The target was glutathione peroxidase from Variovorax, possibly a single domain of it.

Target sequence: MTDATERPPLPDRLSTDARSPFHLPTAFEHEIGIRFNGKERLDVEEYCISEGWIKVPAGKTVDRKGHPLLLKLKGAVEVYYR

Starting nanobody, numbered sequentially along the chain: QVQLQESGGGLVQAGGSLRLSCAASGRTDYVEIVGWFRQAPGKEREFVAAIRWDYGNTKYVDSVKGRFTISRDNSKNTVYLEMNSLKPEDTAVYYCGAARPSIAFEFREEIVVYWGQGTQVTVSS

This is the structural model for those sequences.
Amino acid sequence: MTDATERPPLPDRLSTDARSPFHLPTAFEHEIGIRFNGKERLDVEEYCISEGWIKVPAGKTVDRKGHPLLLKLKGAVEVYYR
Amino acid sequence: QVQLQESGGGLVQAGGSLRLSCAASGRTDYVEIVGWFRQAPGKEREFVAAIRWDYGNTKYVDSVKGRFTISRDNSKNTVYLEMNSLKPEDTAVYYCGAARPSIAFEFREEIVVYWGQGTQVTVSS
């Protein structure tokens, strides 16, 4: 079989968090690009196309346990394999 | 925090090989992408290679493809850069860098949160 089925379609929502139901490990075996409001972003840790948001690190801001905090930014999301 | 310790640099003749190591310690669960940059005297630091810790996929700058191999050893929290067919143009200080998990696999300096101290690689003609 050709490898057309070896790269899963990029889902509507994808998370880097292995505990998330939106985590799809096979997608991360490939190069993924993301544009947010038409501009490339390199720091996206989760996205949702239909709801129109991305989650990115809040700089150096951490929660009470010292874990990095994420911001949800609303806007147009475009994802693709490189 | 995360500490990155490079080793394996040195002097080698053109056509030779070196293996760099980057040992990570501390709160390494906060980082996912690890890789190498290099800086020659008077030049900007440039991307060389990167690997996703959990997935093992890799990326290289065009000038090193086919000559350099990046790999990881999860049991030692260590990333390696195996450099073959070295050229004088590869002479630089090589820095290990680490970044947070991200969906995009584009390893640029702007997303690097931890840096090693650098190791010198010198390739004589």

Every structure and binding effect described here was computed, not measured.

The first mutant, p.Arg100Trp in CDR3, improved predicted affinity and became the parent sequence. Arg100 had formed a salt bridge with the target's Glu45 and rested against its Pro57 and Pro68. Tryptophan kept both prolines and added the target's Lys60 and Val62, while the binder's Tyr30 took over Glu45 with a hydrogen bond. This patch apparently suited a broad ring better than a charge.

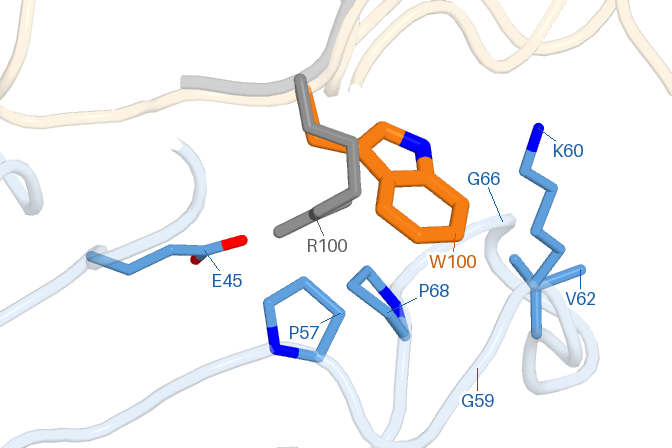
The p.Arg100Trp site near target Glu45, Pro57, Val62 and Pro68, with the old side chain gray, the new one orange and target residues blue. Dashes in these pictures mark polar contacts in a single prediction; the text goes by what most predictions agree on, which may be fewer bonds.

With p.Ile33Arg, p.Ala104Ser, p.Phe107Leu and p.Ile111Val present, the modelled hold tightened, and all four were carried forward. The binder's Arg33 and Ser102 now hydrogen-bonded to the backbone of target Leu42, and its Ser104 to that of target Ile32. Val111 preserved a contact with the same leucine, and Leu107 stayed clear of the target. Pairing with exposed backbone may have helped, though no change was isolated.

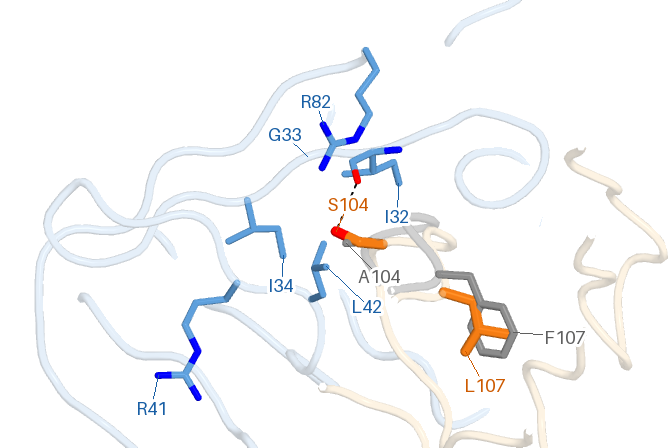
The p.Ala104Ser and p.Phe107Leu changes, with target Ile32, Gly33, Ile34 and Leu42.

The mutant combining p.Tyr30Arg, p.Arg52Glu, p.Lys59Leu and p.Arg108Leu performed far worse than the parent sequence in the predictions. Binder position 30 lost the target's Glu45 and Pro68, and the leucines removed salt bridges to its Glu31 and Glu40. Position 52 had only grazed the target. Losing partners for three acidic residues at once plausibly explained the drop.

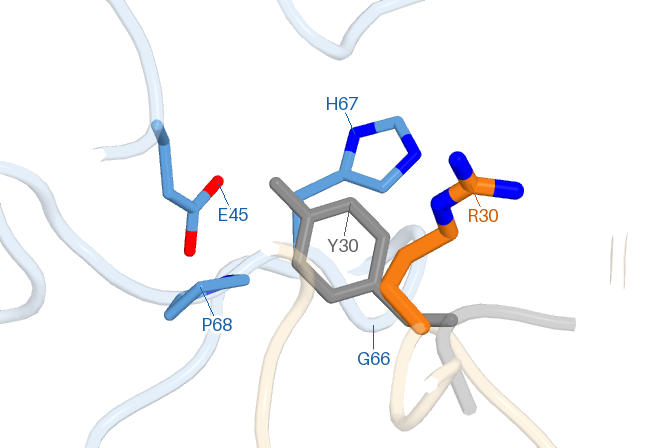
The p.Tyr30Arg change beside target Glu45, Gly66, His67 and Pro68.

In the calculations, p.Ser102Thr with p.Ser104Arg appeared to compromise binding severely. Both serines' hydrogen bonds to the target backbone disappeared. Arg104 gained a salt bridge with the target's Glu40 but, along with the binder's Lys59, sat near the like charge of target Arg82. Repulsion and added bulk may have outweighed the new pairing.

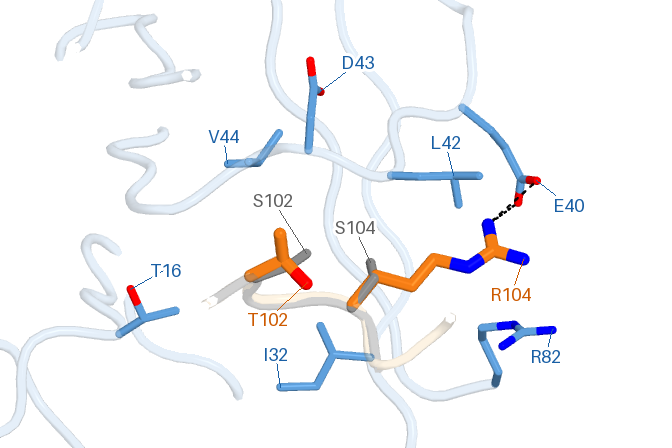
The p.Ser104Arg and p.Ser102Thr changes among target Glu40, Leu42, Asp43 and Arg82.

The single change p.Ile103Lys weakened predicted affinity drastically, leaving no reliable model of the complex. Ile103 had nestled among the target's Leu14, Phe28, Ile32, Ile34, Val44 and Tyr47, with a backbone-to-backbone hydrogen bond to Val44. Lysine would have had to shed water to put its charge in this largely hydrophobic pocket, a likely reason for the loss.

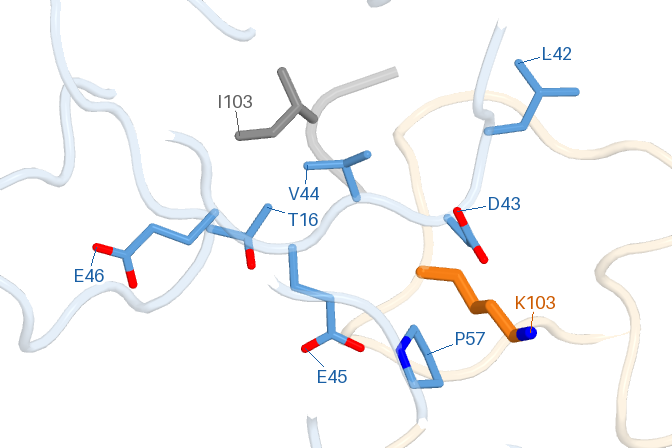
The p.Ile103Lys mutant laid onto the earlier pose, near target Thr16, Val44 and Glu45.

With p.Arg27Gln and p.Tyr55Phe in place, the predicted hold stayed about the same, so the parent sequence was retained. Gln27 in CDR1 kept the hydrogen bond to the backbone of target Arg64. Phe55 in CDR2 lost the bond to the target's His23 but still lay against its Pro25 and Phe28, suggesting that the hydroxyl was dispensable.

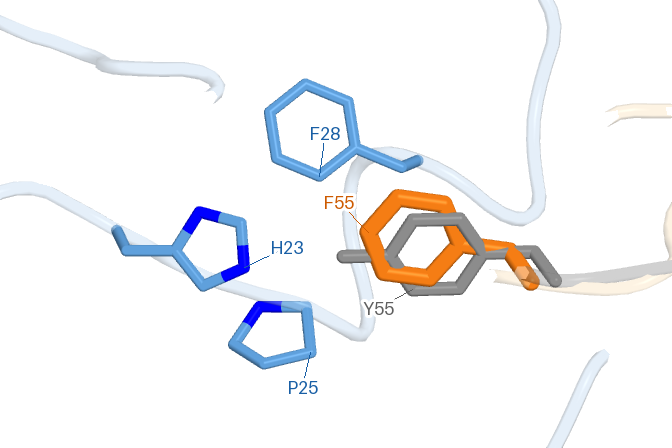
The p.Tyr55Phe change beside target His23, Pro25 and Phe28.

The p.Arg27Tyr form was computed to be on a par with the parent sequence and was not adopted. Tyrosine gave up the backbone hydrogen bond to target Arg64 and only brushed that residue and its neighbours Lys65 and Gly66. This edge of the interface seemed to contribute little.

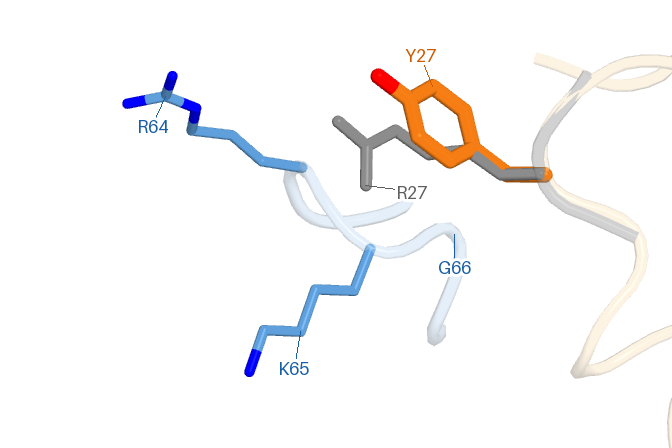
The p.Arg27Tyr change near target Arg64, Lys65 and Gly66.

Together, p.Asp29Arg, p.Tyr30Asp, p.Tyr55Trp and p.Val112Leu appeared to compromise modelled binding. Binder positions 29, 30, 55 and 112 each lost a hydrogen bond, to the target's His67, Glu45, His23 and Lys60 respectively. Asp30 also no longer reached target Pro68, and Trp55 left target Phe28. Aspartate was probably a poor partner for the acidic Glu45, but the cost could not be apportioned.

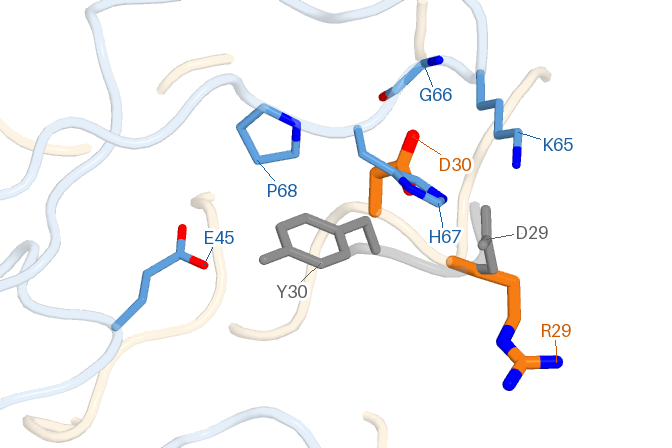
The p.Tyr30Asp and p.Asp29Arg changes, with target Glu45, His67 and Pro68.

The set p.Arg33Leu, p.Ser102Ala, p.Ile103Pro and p.Tyr114Phe greatly weakened predicted affinity. Leu33 and Ala102 could not supply side-chain hydrogen bonds to the backbone of target Leu42. Pro103, which has no amide hydrogen, lost the backbone pairing with target Val44 and filled less of the pocket, missing Leu14 and Tyr47. Tyr114 had hardly touched the target, so the other three changes were likelier causes.

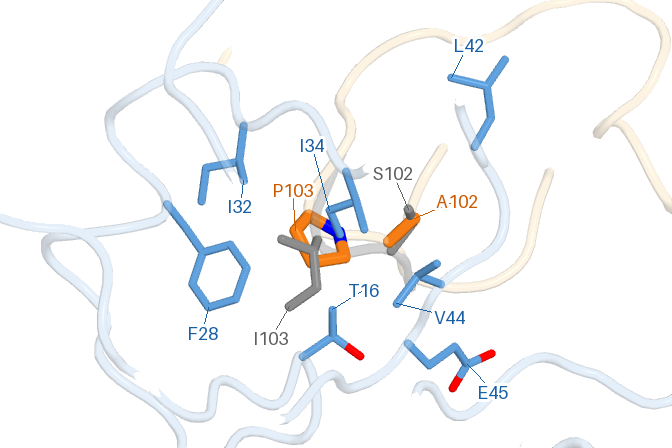
The p.Ile103Pro and p.Ser102Ala changes among target Phe28, Ile32, Leu42 and Val44.

Once p.Asp54Ser and p.Trp100Phe were introduced, the computed hold tightened, making this mutant the parent sequence. Phe100 still covered the target's Pro57, Lys60, Val62 and Pro68, giving up only Gly59. The binder's Ser102 gained a hydrogen bond to the backbone of target Val44, and its Val113 met target Lys60. The smaller ring may have let CDR3 settle closer, although position 54, without steady contact in either form, could have acted indirectly.

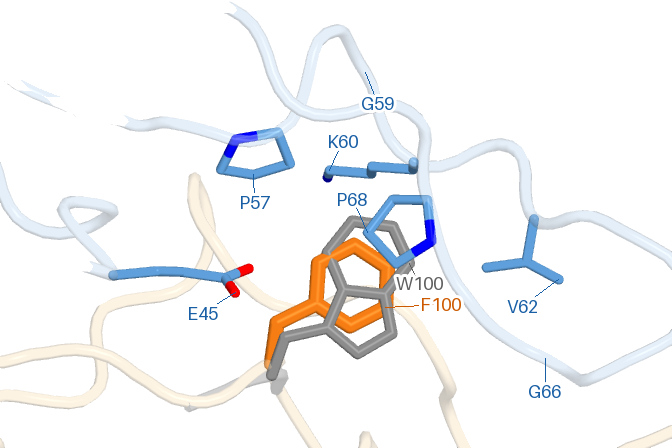
The p.Trp100Phe change beside target Pro57, Lys60, Val62 and Pro68.

The p.Tyr30Leu form fared far worse than the parent sequence in the models. Tyrosine had hydrogen-bonded to the target's Glu45 and lain against its His67 and Pro68, whereas leucine touched only its Val62. The binder's Asp29 also lost target His67, and its Phe100 lost target Val62. Hydrophobicity alone was evidently insufficient, and the site seemed to need tyrosine's reach, ring and hydroxyl in some combination.

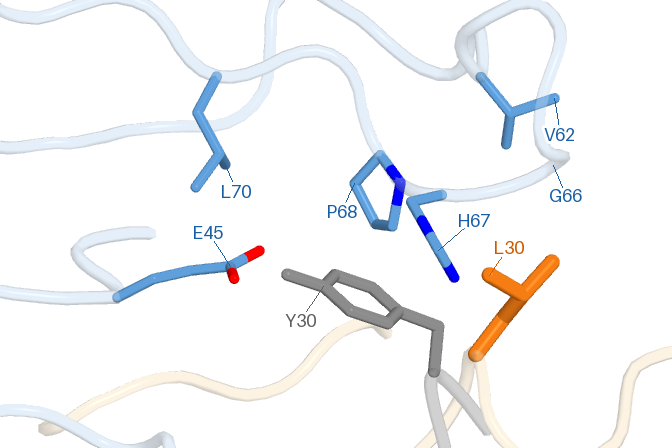
The p.Tyr30Leu change near target Glu45, Val62, His67 and Pro68.

By calculation, p.Arg52Pro appeared to compromise binding. Arg52 had only skimmed target Phe28, so its own contacts explained little. However, the binder's Tyr55 lost the target's His23 and Pro25, and its Asp29 lost target His67. Proline may have distorted CDR2 and shifted the neighbouring loop.

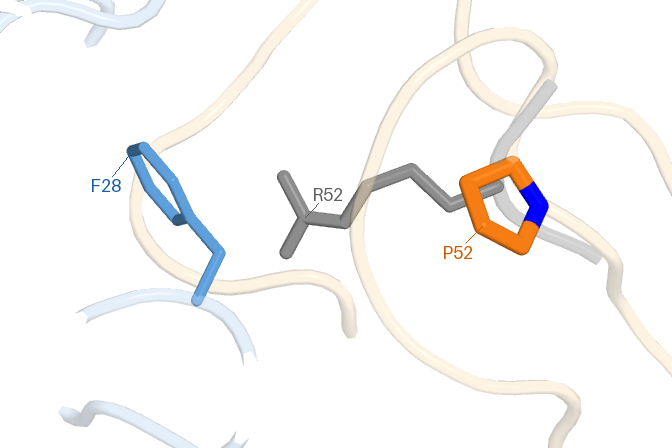
The p.Arg52Pro change beside target Phe28.

Combining p.Arg52Lys, p.Phe100Pro, p.Ser104Phe and p.Arg108Tyr sharply weakened predicted affinity, and no trustworthy pose emerged. The mutant lacked both the ring that had covered the target's prolines and the arginine that had paired with its Glu40. It also placed a bulky group where a small serine had sat against target Leu42. Any of these could have contributed.

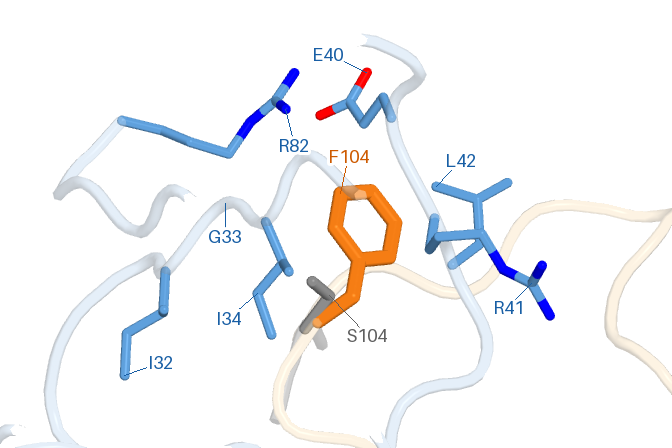
The p.Ser104Phe change among target Ile32, Ile34, Leu42 and Arg82.

When p.Phe100Val and p.Arg108Tyr were present, the modelled hold loosened greatly. Of the target patch under Phe100, valine reached only Pro68, probably because it was too short. Tyr108 stayed against target Leu42 but could not replace the salt bridge to target Glu40. The two effects were not separated.

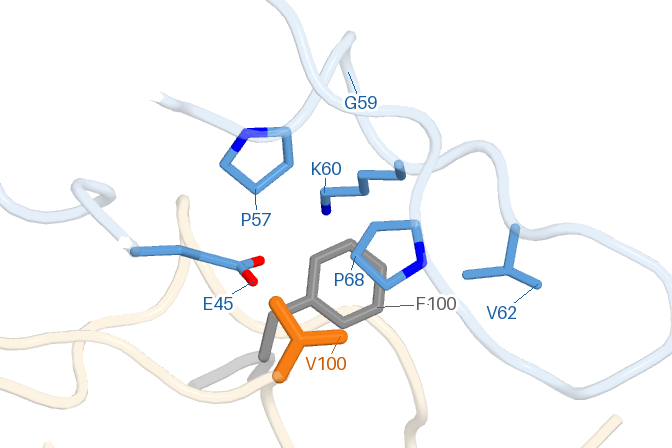
The p.Phe100Val change near target Pro57, Lys60, Val62 and Pro68.

The p.Ser104Val form performed about as well as the parent sequence in the predictions, and serine was kept. Valine traded the hydrogen bond to the backbone of target Ile32 for packing against the target's Gly33 and Ile34, while still touching its Leu42. That bond therefore seemed replaceable by a compact nonpolar contact.

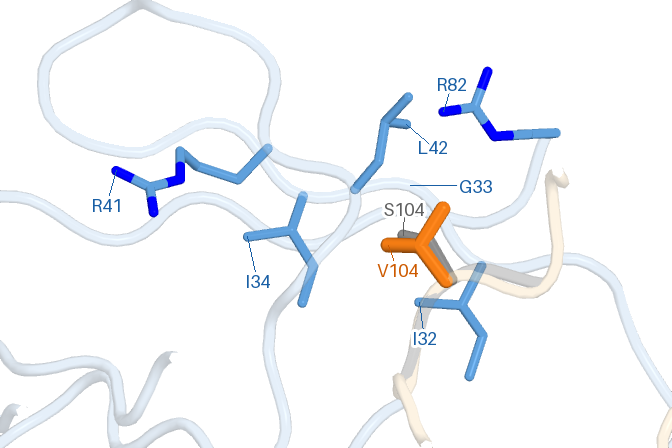
The p.Ser104Val change beside target Ile32, Gly33, Ile34 and Leu42.

In the models, p.Tyr30Gln, p.Asn57Phe, p.Arg108His and p.Val113Tyr together appeared to damage binding badly. Gln30 hydrogen-bonded to the target's His67 but left its Glu45 and Pro68. Phe57 lost the bond to the backbone of target Phe28, and His108 the salt bridge to target Glu40. Both new aromatic side chains at binder positions 57 and 113 found additional packing, which apparently did not compensate.

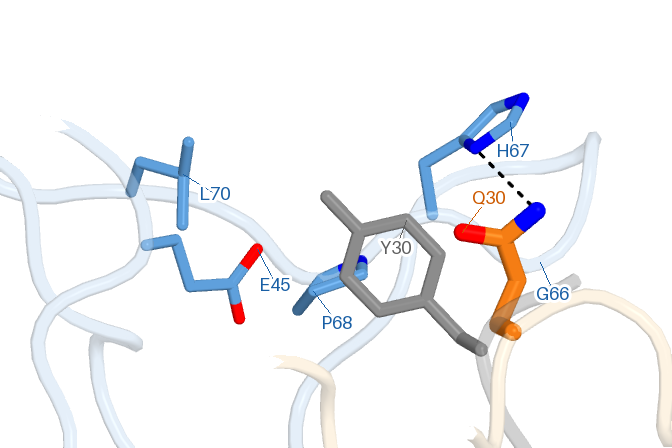
The p.Tyr30Gln change near target Glu45, His67 and Pro68.

The group p.Glu32Asp, p.Phe100Trp, p.Ser104Thr and p.Val111Thr weakened predicted affinity. Trp100 regained target Gly59, while the binder's Val113 lost target Lys60, reversing part of the earlier adjustment. Thr104 moved its backbone hydrogen bond from target Ile32 to Leu42, Thr111 put a more polar group against that leucine, and Asp32 made no steady contact. These modest shifts did not single out a cause.

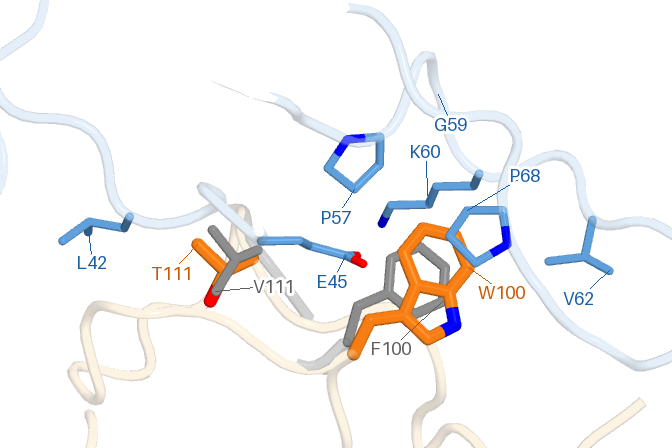
The p.Phe100Trp and p.Val111Thr changes, with target Leu42, Pro57, Lys60 and Pro68.

With p.Arg33Asp and p.Lys59Glu, the computed hold became much looser. Asp33 lost the hydrogen bond to the backbone of target Leu42, and Glu59 turned a salt bridge with target Glu31 into a meeting of like charges. The binder's Ser102 also lost both its bonds to the target backbone. This acidic part of the target probably disfavored the two charge reversals.

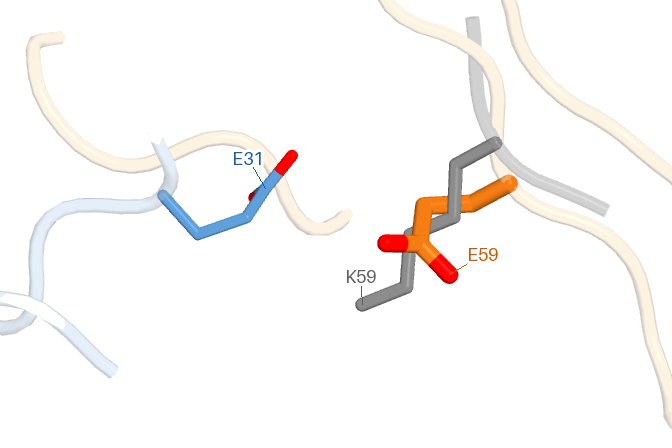
The p.Lys59Glu change beside target Glu31.

The mutant carrying p.Phe100Lys and p.Ser102Tyr was predicted to perform far worse than the parent sequence and could not be placed on the target with confidence. Lysine offered no ring to the target's proline patch. Tyrosine was probably too large for the spot where serine had bonded to the backbone of target Leu42 and Val44, though neither change was tried alone.

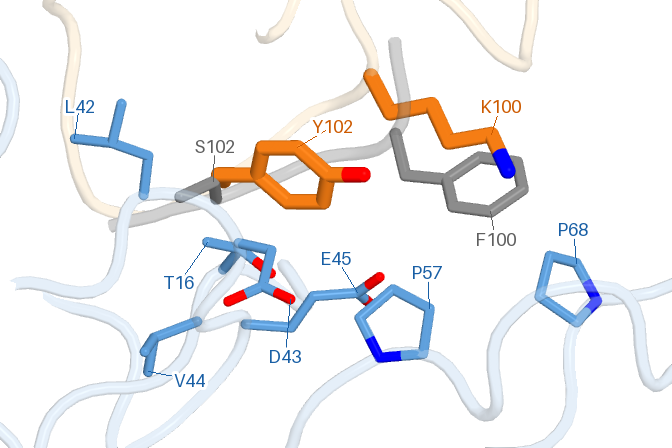
The p.Ser102Tyr and p.Phe100Lys changes among target Leu42, Val44, Pro57 and Pro68.

The best design overall carried p.Ile33Arg, p.Asp54Ser, p.Arg100Phe, p.Ala104Ser, p.Phe107Leu and p.Ile111Val. It was predicted to bind far better than the starting nanobody, with a confidently modelled interface.

Final sequence: QVQLQESGGGLVQAGGSLRLSCAASGRTDYVERVGWFRQAPGKEREFVAAIRWSYGNTKYVDSVKGRFTISRDNSKNTVYLEMNSLKPEDTAVYYCGAAFPSISFELREEVVVYWGQGTQVTVSS

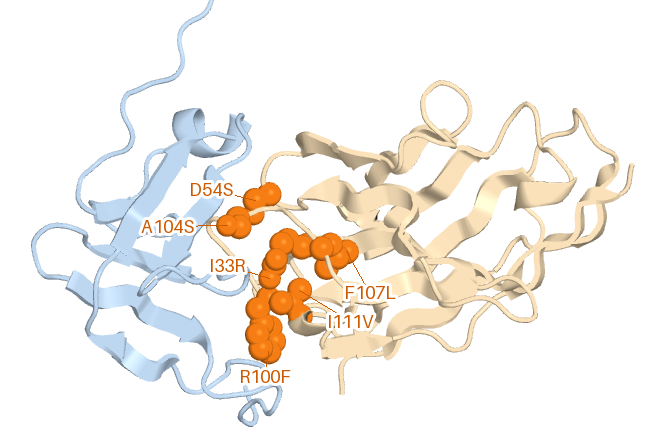
The final complex, with the target pale blue, the binder pale orange and side chains differing from the start as orange spheres.

The predictions favored an interface built on binder positions 103, 100 and 30, each supported by a single-change mutant. Position 103 suited isoleucine, buried in the target's hydrophobic pocket and free to pair its backbone with Val44. Position 100 suited an aromatic ring over the target's Pro57, Lys60, Val62 and Pro68, with phenylalanine perhaps ahead of tryptophan. Position 30 suited tyrosine, spanning the target's Glu45, His67 and Pro68.

On evidence mostly from combined changes, the models also favored the binder's Ser102 and Arg33 against the target backbone around Leu42, a small residue at 104, and the binder's Lys59 and Arg108 opposite target Glu31 and Glu40. Binder position 27 was tolerant, and the Tyr55 hydroxyl seemed optional. The predictions argued against lysine at 103, replacing Tyr30 and proline at 52. Less directly, they argued against proline at 103, nonaromatic residues at 100, bulk at 102 or 104, and acidic side chains facing the target's glutamates.